# Designing a minibinder against CheX

The target is a putative chemotaxis phosphatase, CheX, from Pseudobacteroides.

Target sequence: MRAEAKTSMTVLHHCFVEALCEAVEKMTGFCVCETSKDCEIKSTDISGAMILSGERNALFVVSVSRKTALNLISFMVGEDADHLSEEELSDGISELVNMAAGIAKIKLLDSDKKFNLSSPFAVTGDNIRITVKKHIERYEYTIGCEDVVLGIGIFYF

Starting binder: GERERERRRERERLIERRQAPTLNGKARREFYEKYGEDLEEALRVAEEFEENPEKASEFELARENPGLWRLLIRAIKRKLREKIEER

The predicted pose of the binder on its target:
């Protein structure tokens, strides 16, 4: 039997980027792609996250401004942004993370990268920043279009 | 005010950029196809599905993505209440 192909970290991480783009389209209808711009999410107001458990443990994080969250969730549920509560925004971002992580896991079923998914959770606030010690490996990506921008973080512990 | 007008314009632009049907759109149509003829019954059913999500197993979205289903059923419930009040 042929040994499983060794999946590079770059390939692994881009499966998550692609998976998030797919999740955004399926749940909201926005067509987004990875942007080459240094898109800094300077005003991160909601971060959805999941723990990835496997050979290495990682935190998969999706971070958005409140404006982006309003755009995403209003289309996700078919409701005017004015009617959305903070709980609904954080719940919607959590479900987006959950779908993205599930899609990524399916994309990686035939690879040597095996992992389990935690339940999703969300952190909310005004202008949240994630700061880690220097030894923590972190990888960051951005997806978006003119109207929504989402930051992706993968942190290895 | 001006903030509301800006949000309305932005939403109209975003609607024009939509390119694919969504999971929520499919589930919303299925719900109204099944229960939409009687607004009061539809509201009662939506309230039941929100309170007891396991009873919505006839809907694929409720089985496959229960968190997304819960968000959708709350929005449906709000809309049904608005329609009933307007009559």
């Amino acid at each position: 039997m042929r040994a499983e192909a060794k999946t590079s970290m770059t390939v692994l991480h881009h499966c998550f980027v692609e998976a998030l783009c797919e999740a955004v389209e399926k749940m909201t209808g926005f067509c987004v792609c990875e942007t080459s711009k240094d898109c800094e999410i300077k005003s991160t107001d909601i971060s959805g996250a999941m723990i990835l458990s496997g050979e290495r443990n990682a935190l998969f994080v999706v971070s958005v401004s409140r404006k982006t969250a309003l755009n995403l969730i209003s289309f996700m549920v078919g409701e005017d942004a004015d009617h959305l509560s903070e709980e609904e925004l954080s719940d919607g971002i959590s479900e987006l993370v959950n779908m993205a992580a599930g899609i990524a896991k399916i994309k990686l079923l035939d690879s040597d990268k095996k992992f389990n998914l935690s339940s999703p959770f969300a952190v909310t606030g005004d202008n949240i920043r994630i700061t880690v010690k220097k030894h923590i490996e972190r990888y960051e990506y951005t997806i978006g279009c003119e109207d929504v921008v989402l930051g992706i973080g993968i942190f290895y512990f | 005010g001006e903030r509301e007008r800006e949000r309305r314009r932005e939403r109209e632009r975003l609607i024009e950029r939509r390119q694919a049907p969504t999971l929520n759109g499919k589930a919303r149509r299925e719900f109204y196809e099944k229960y939409g003829e009687d607004l009061e019954e539809a509201l009662r059913v939506a309230e039941e599905f929100e309170e007891n999500p396991e009873k919505a197993s006839e809907f694929e979205l409720a089985r496959e993505n229960p968190g997304l289903w819960r968000l959708l059923i709350r929005a449906i419930k709000r809309k049904l209440r608005e329609k009933i009040e307007e009559r």

All structures and binding effects here are computational predictions, not experimental measurements.

## Round 1: E to K at position 82

With E to K at position 82 in place, predicted binding stays level. In the binder's fifth helix, E82 only brushes target H83, and K82 finds no lasting partner. Reversing the charge here is evidently not enough by itself, and the starting design remains the incumbent.

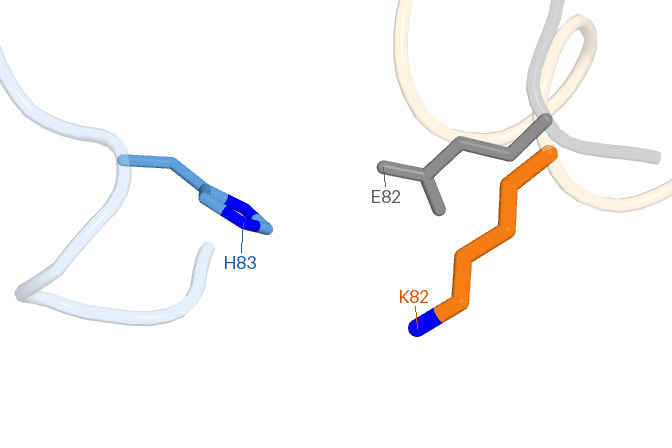
E to K at position 82 near target H83, with the old side chain gray, the new one orange and target residues blue. Here and below, any dashes link polar atoms that lie close in one sampled model; the text counts only contacts that most of the models share.

## Round 2: R to V at position 70 and R to L at position 78

When introduced together, R to V at position 70 and R to L at position 78 impair predicted binding. In the incumbent, these fifth-helix arginines form salt bridges, R70 with target D91 and R78 with target E79 and E88. Hydrophobic replacements cannot pair with acids, which may explain the decline. However, the variant cannot be placed reliably on the target, so its contacts are unknown. Neither change is kept.

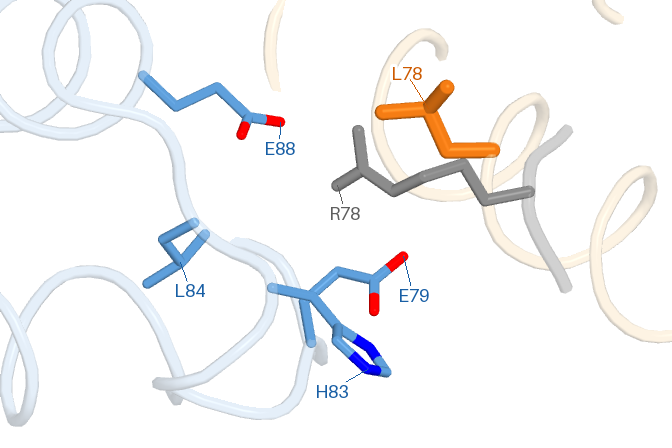
R to L at position 78, with target E79, H83, L84 and E88.

## Round 3: I to R at position 15 and E to R at position 82

Applied together, I to R at position 15 and E to R at position 82 yield a much tighter predicted binder. In the first helix, I15 lies against target F75, whereas R15 settles on no partner. R82 goes beyond the old glancing contact, forming a salt bridge with target E79 while resting against and hydrogen bonding to target H83. Binder L72 also meets target V77.

Arginine's long reach and broad guanidinium group may achieve what lysine did not at position 82, but the two changes are not tested apart. Both enter the new incumbent.

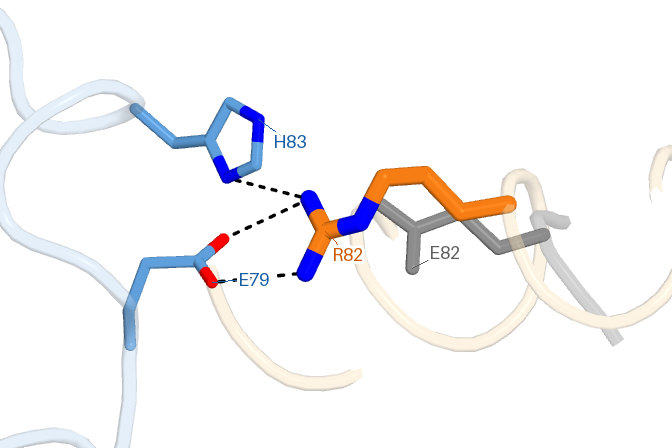
E to R at position 82, with target E79 and H83.

## Round 4: N to L at position 24

With N to L at position 24 in place, predicted binding rises. N24, in the binder's second helix, touches target M76 and hydrogen bonds to the backbone of target M27 and M76. Leucine gives up those bonds but lies against both M76 and V77, while binder L68 trades target M76 for E95. Covering this hydrophobic patch seems to be worth more than the polar contacts. L24 is carried forward.

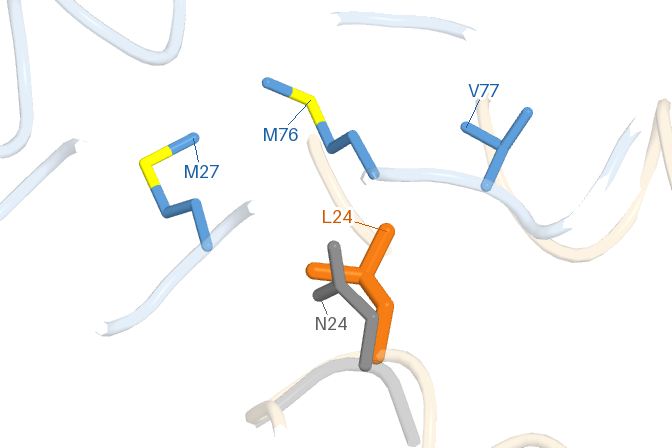
N to L at position 24, with target M27, M76 and V77.

## Round 5: L to V at position 23 and L to Y at position 71

When introduced into this binder, L to V at position 23 and L to Y at position 71 impair predicted binding. V23 preserves both the packing and the backbone hydrogen bond that L23 makes with target K26. In the fifth helix, L71 rests against target E88 and D91. The larger tyrosine also reaches target M76, V77, G92 and E95, and hydrogen bonds to the backbone of E88.

Meanwhile, binder L24 loses target V77 and the nearby arginines rearrange. The ring may crowd its neighbors, though the valine could also be responsible. A wider footprint does not guarantee a better design, and the incumbent stands.

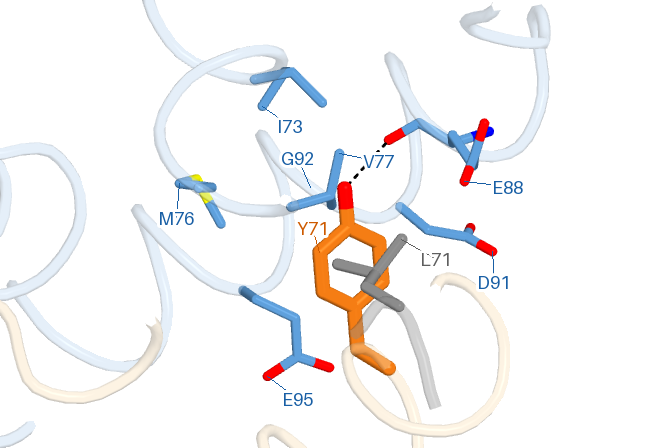
L to Y at position 71, with target M76, V77, E88, D91, G92 and E95.

## Round 6: G to A at position 67 and L to A at position 68

G to A at position 67 and L to A at position 68, applied to this binder, yield a much looser predicted binder. A67, like the glycine, only grazes target E95. L68 sits against target M27 and E95, which the short alanine hardly reaches, and binder L24 loses target V77. Lost leucine packing is a plausible cause, although the added methyl at position 67 may contribute. Both changes are dropped.

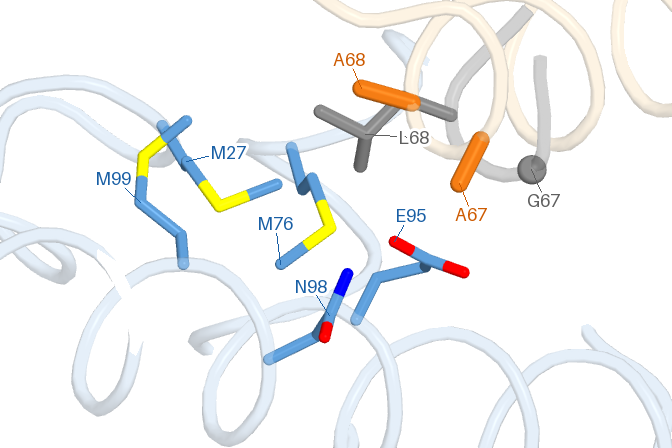
L to A at position 68 and G to A at position 67, with target M27, M76 and E95.

## Round 7: R to K at position 18

With R to K at position 18 in place, predicted binding is essentially unchanged. R18, in the first helix, lies against target F75 and forms a salt bridge with target D80. Lysine retains the F75 contact without the bridge, suggesting that this particular ion pair adds little. The incumbent keeps R18.

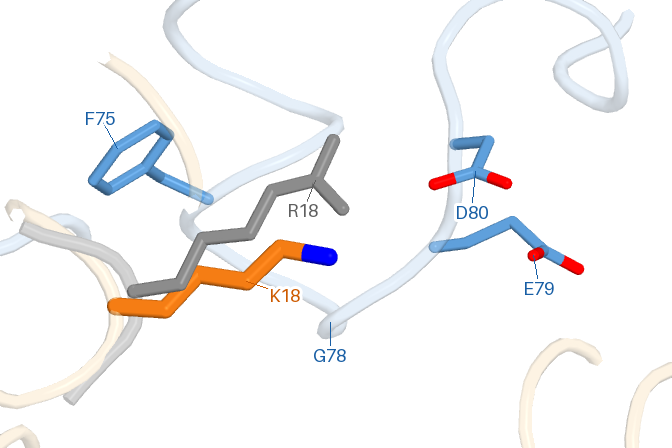
R to K at position 18, with target F75 and D80.

## Round 8: Q to M at position 19

When introduced into this binder, Q to M at position 19 improves predicted binding. Q19 has no persistent partner, but methionine extends from the first helix onto target V77 and G78. Its flexible, nonpolar chain suits the patch that binder L24 already touches. Binder R15 now also engages target F75 and G78 and forms a salt bridge with target D80, so part of the benefit may be indirect. M19 joins the incumbent.

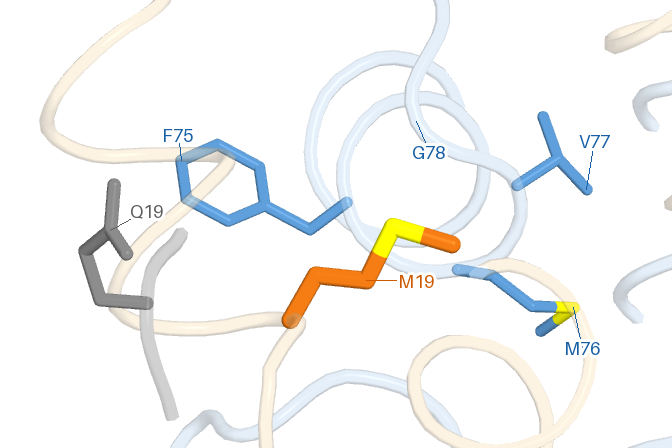
Q to M at position 19, with target F75, M76, V77 and G78 and the old binder laid onto the new pose.

## Round 9: M to T at position 19

M to T at position 19, applied to this binder, yields a looser predicted binder. Threonine leaves target V77 and G78 and merely skims target G29 and C31. Binder R15 also loses G78 and its bridge to target D80. Taken with the glutamine, this suggests that the position needs both length and nonpolar character. M19 stays.

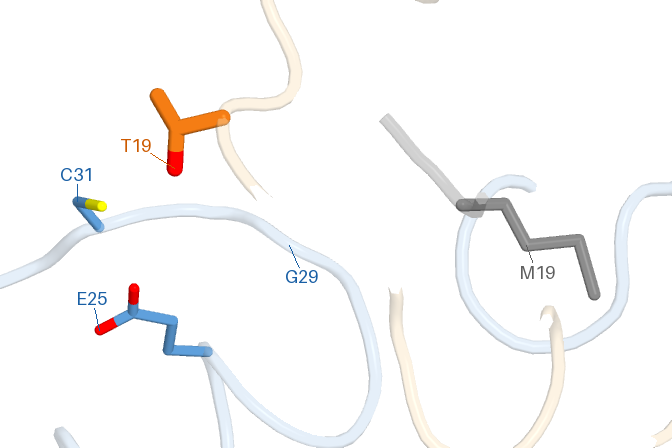
M to T at position 19, with target E25, G29 and C31 and the old binder laid onto the new pose.

## Round 10: R to L at position 78

With R to L at position 78 in place, this time alone, predicted binding falls. The salt bridges to target E79 and E88 disappear, leaving only a faint contact with E88. Binder L71 shifts from E88 toward target M76, V77 and G92, and binder L24 loses V77. The acidic pair appears to need a positive partner, so the incumbent retains R78.

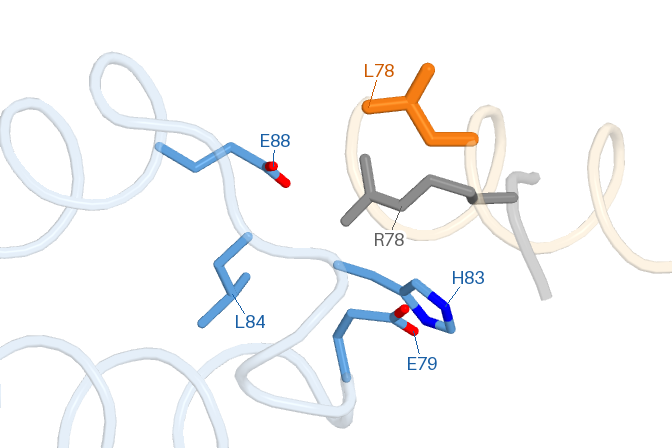
R to L at position 78, with target E79, H83, L84 and E88.

## Round 11: R to H at position 8

When introduced into this binder, R to H at position 8 has no appreciable effect on predicted binding. R8, early in the first helix, makes no sustained contact, and histidine just brushes target D80. Binder R78 picks up target H83 without evident benefit. The change is not kept.

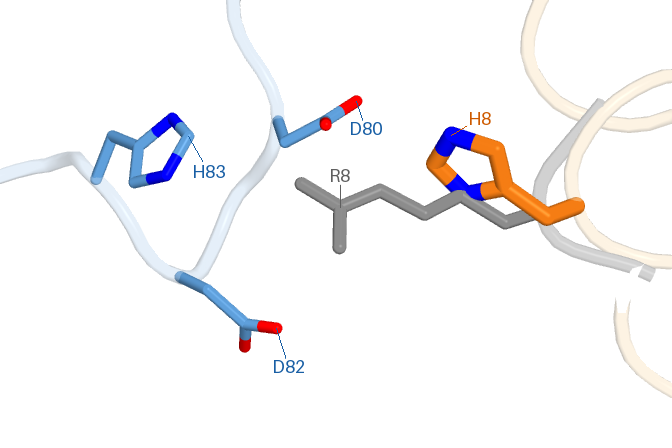
R to H at position 8, with target D80, D82 and H83.

## Round 12: R to H at position 15 and R to E at position 18

Applied together, R to H at position 15 and R to E at position 18 yield a looser predicted binder. In the incumbent, R15 stretches along target S74, F75 and G78 to D80, forming a salt bridge with D80, while R18 rests against target G29, F30 and F75. Neither replacement holds any of these contacts.

Histidine is shorter and mostly neutral, and glutamate brings negative charge toward an acidic loop, so either could be the cause. A new bridge between binder R74 and target E87 does not compensate, and both arginines stay.

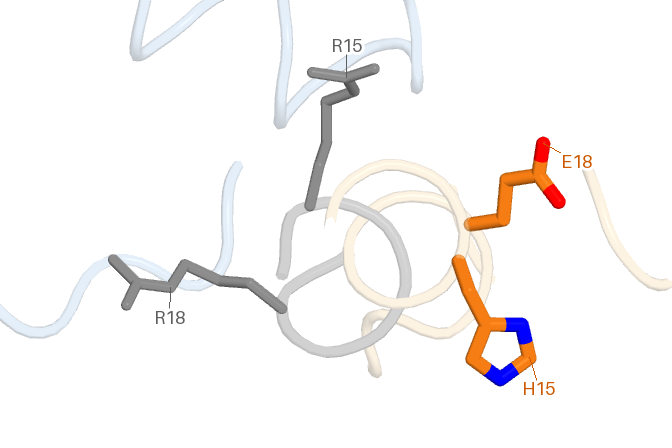
R to H at position 15 and R to E at position 18, with the old binder laid onto the new pose and no target residue close enough to draw.

## Round 13: L to I at position 14

With L to I at position 14 in place, predicted binding holds steady. Both side chains sit on the first helix at the fringe of target F75, where their different branching probably has little to act on. The incumbent is unchanged.

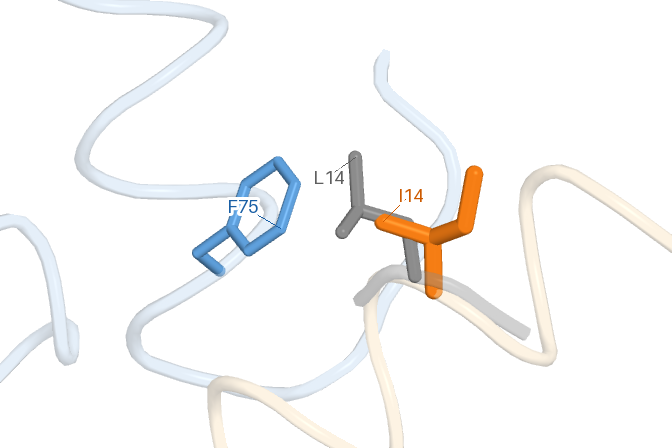
L to I at position 14, with target F75.

## Round 14: L to K at position 14

When introduced into this binder, L to K at position 14 leaves predicted binding about the same. Lysine grazes target F75, as leucine does, and approaches target D147 without forming a salt bridge. Tolerance of a charge supports a peripheral role for this position. Binder L72 gains target V77 as binder L24 loses it, so losing that one contact is not always costly. L14 stays.

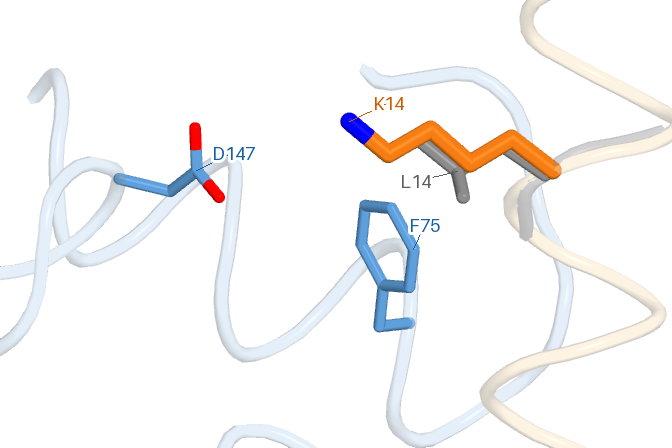
L to K at position 14, with target F75 and D147.

## Round 15: A to G at position 75

A to G at position 75, applied to this binder, yields a much looser predicted binder. The methyl of binder A75 fits against target V77, whereas glycine scarcely reaches target V77 or E79. Binder M19 also moves from target V77 and G78 to T28 and F75. Removing the methyl probably leaves a gap, and glycine's flexibility may weaken the fifth helix. A75 is retained.

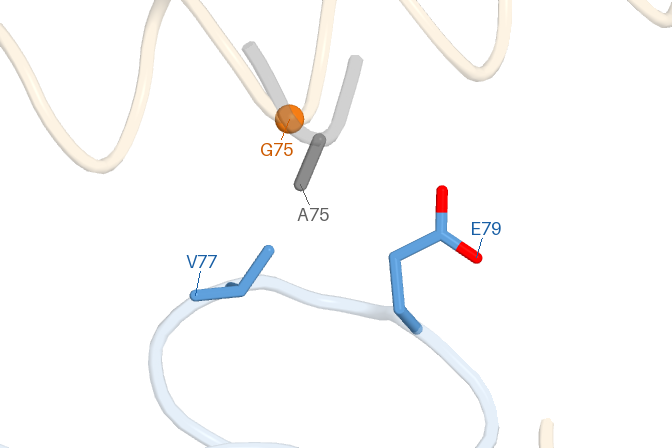
A to G at position 75, with target V77 and E79.

## Round 16: R to M at position 8

With R to M at position 8 in place, predicted binding stays level. Neither side chain engages the target consistently. As with histidine, removing this charge seems to matter little so far from the main contacts. The incumbent stands.

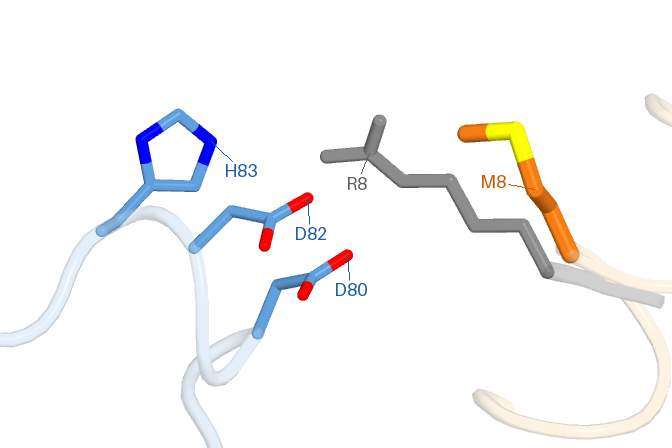
R to M at position 8, with target D80, D82 and H83.

## Round 17: R to Q at positions 78 and 82

When introduced together, R to Q at position 78 and R to Q at position 82 greatly impair predicted binding. R78 loses its bridges to target E79 and E88, and R82 loses its bridge to E79. Q78 only skims this area, while Q82 hydrogen bonds to target H83. Neutral polar groups appear to be poor substitutes for positive charge here, though each change's share is unknown. Both are discarded.

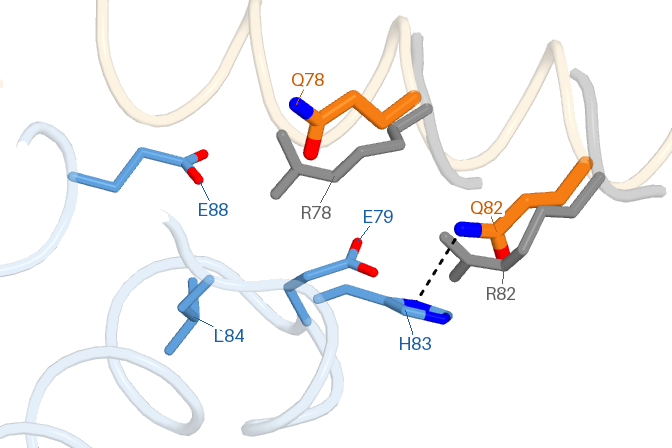
R to Q at positions 78 and 82, with target E79, H83, L84 and E88.

## Round 18: R to Y at position 15 and L to I at position 24

Applied together, R to Y at position 15 and L to I at position 24 yield a much looser predicted binder. Tyrosine still covers target F75 and G78 but loses the arginine's other contacts, including the bridge to target D80. Isoleucine, branched closer to the backbone, meets target M27 and M76 instead of M76 and V77. Binder M19 also leaves target V77 and G78. Lost charge and altered packing may both contribute, and neither change is kept.

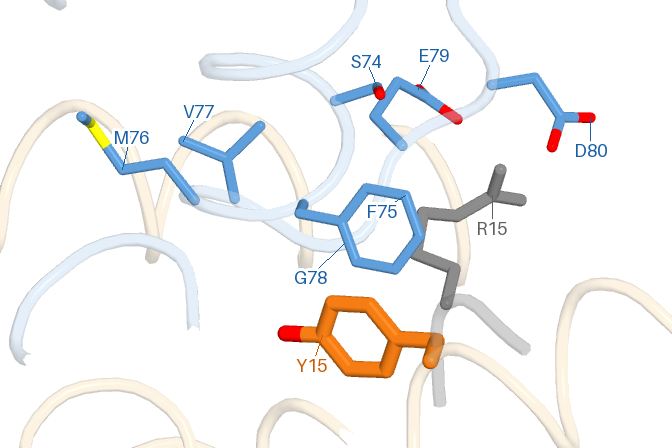
R to Y at position 15, with target S74, F75, G78 and D80.

## The final design

The best design is the incumbent from round 8, predicted to bind far better than the start, with a confidently modelled interface. It carries I to R at position 15, Q to M at position 19, N to L at position 24 and E to R at position 82.

Final sequence: GERERERRRERERLRERRMAPTLLGKARREFYEKYGEDLEEALRVAEEFEENPEKASEFELARENPGLWRLLIRAIKRKLRRKIEER

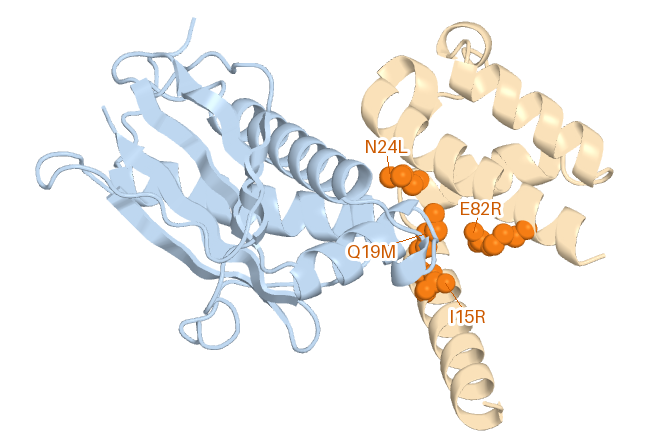
The final complex, with the target pale blue, the binder pale orange and side chains that differ from the start as orange spheres.

## What this target wants from a binder

The predictions favor nonpolar side chains around target M27, M76 and V77. Single changes support a long methionine at binder position 19, leucine at 24 and alanine at 75. Paired changes suggest, less firmly, keeping leucine at 68 and 71. Binder T22 and L23 hold the neighboring edge at target K26.

Around that patch, the predictions favor arginines facing the target's acids: binder R78 toward E79 and E88, R82 toward E79, and R15 toward D80. Only R78 is supported by a change made alone. Binder position 18 accepts arginine or lysine beside target F75, while positions 8 and 14 tolerate every replacement tried.

The predictions argue against shortening the side chains that cover the hydrophobic patch, placing glycine at binder position 75, or removing positive charge opposite the target's acidic cluster.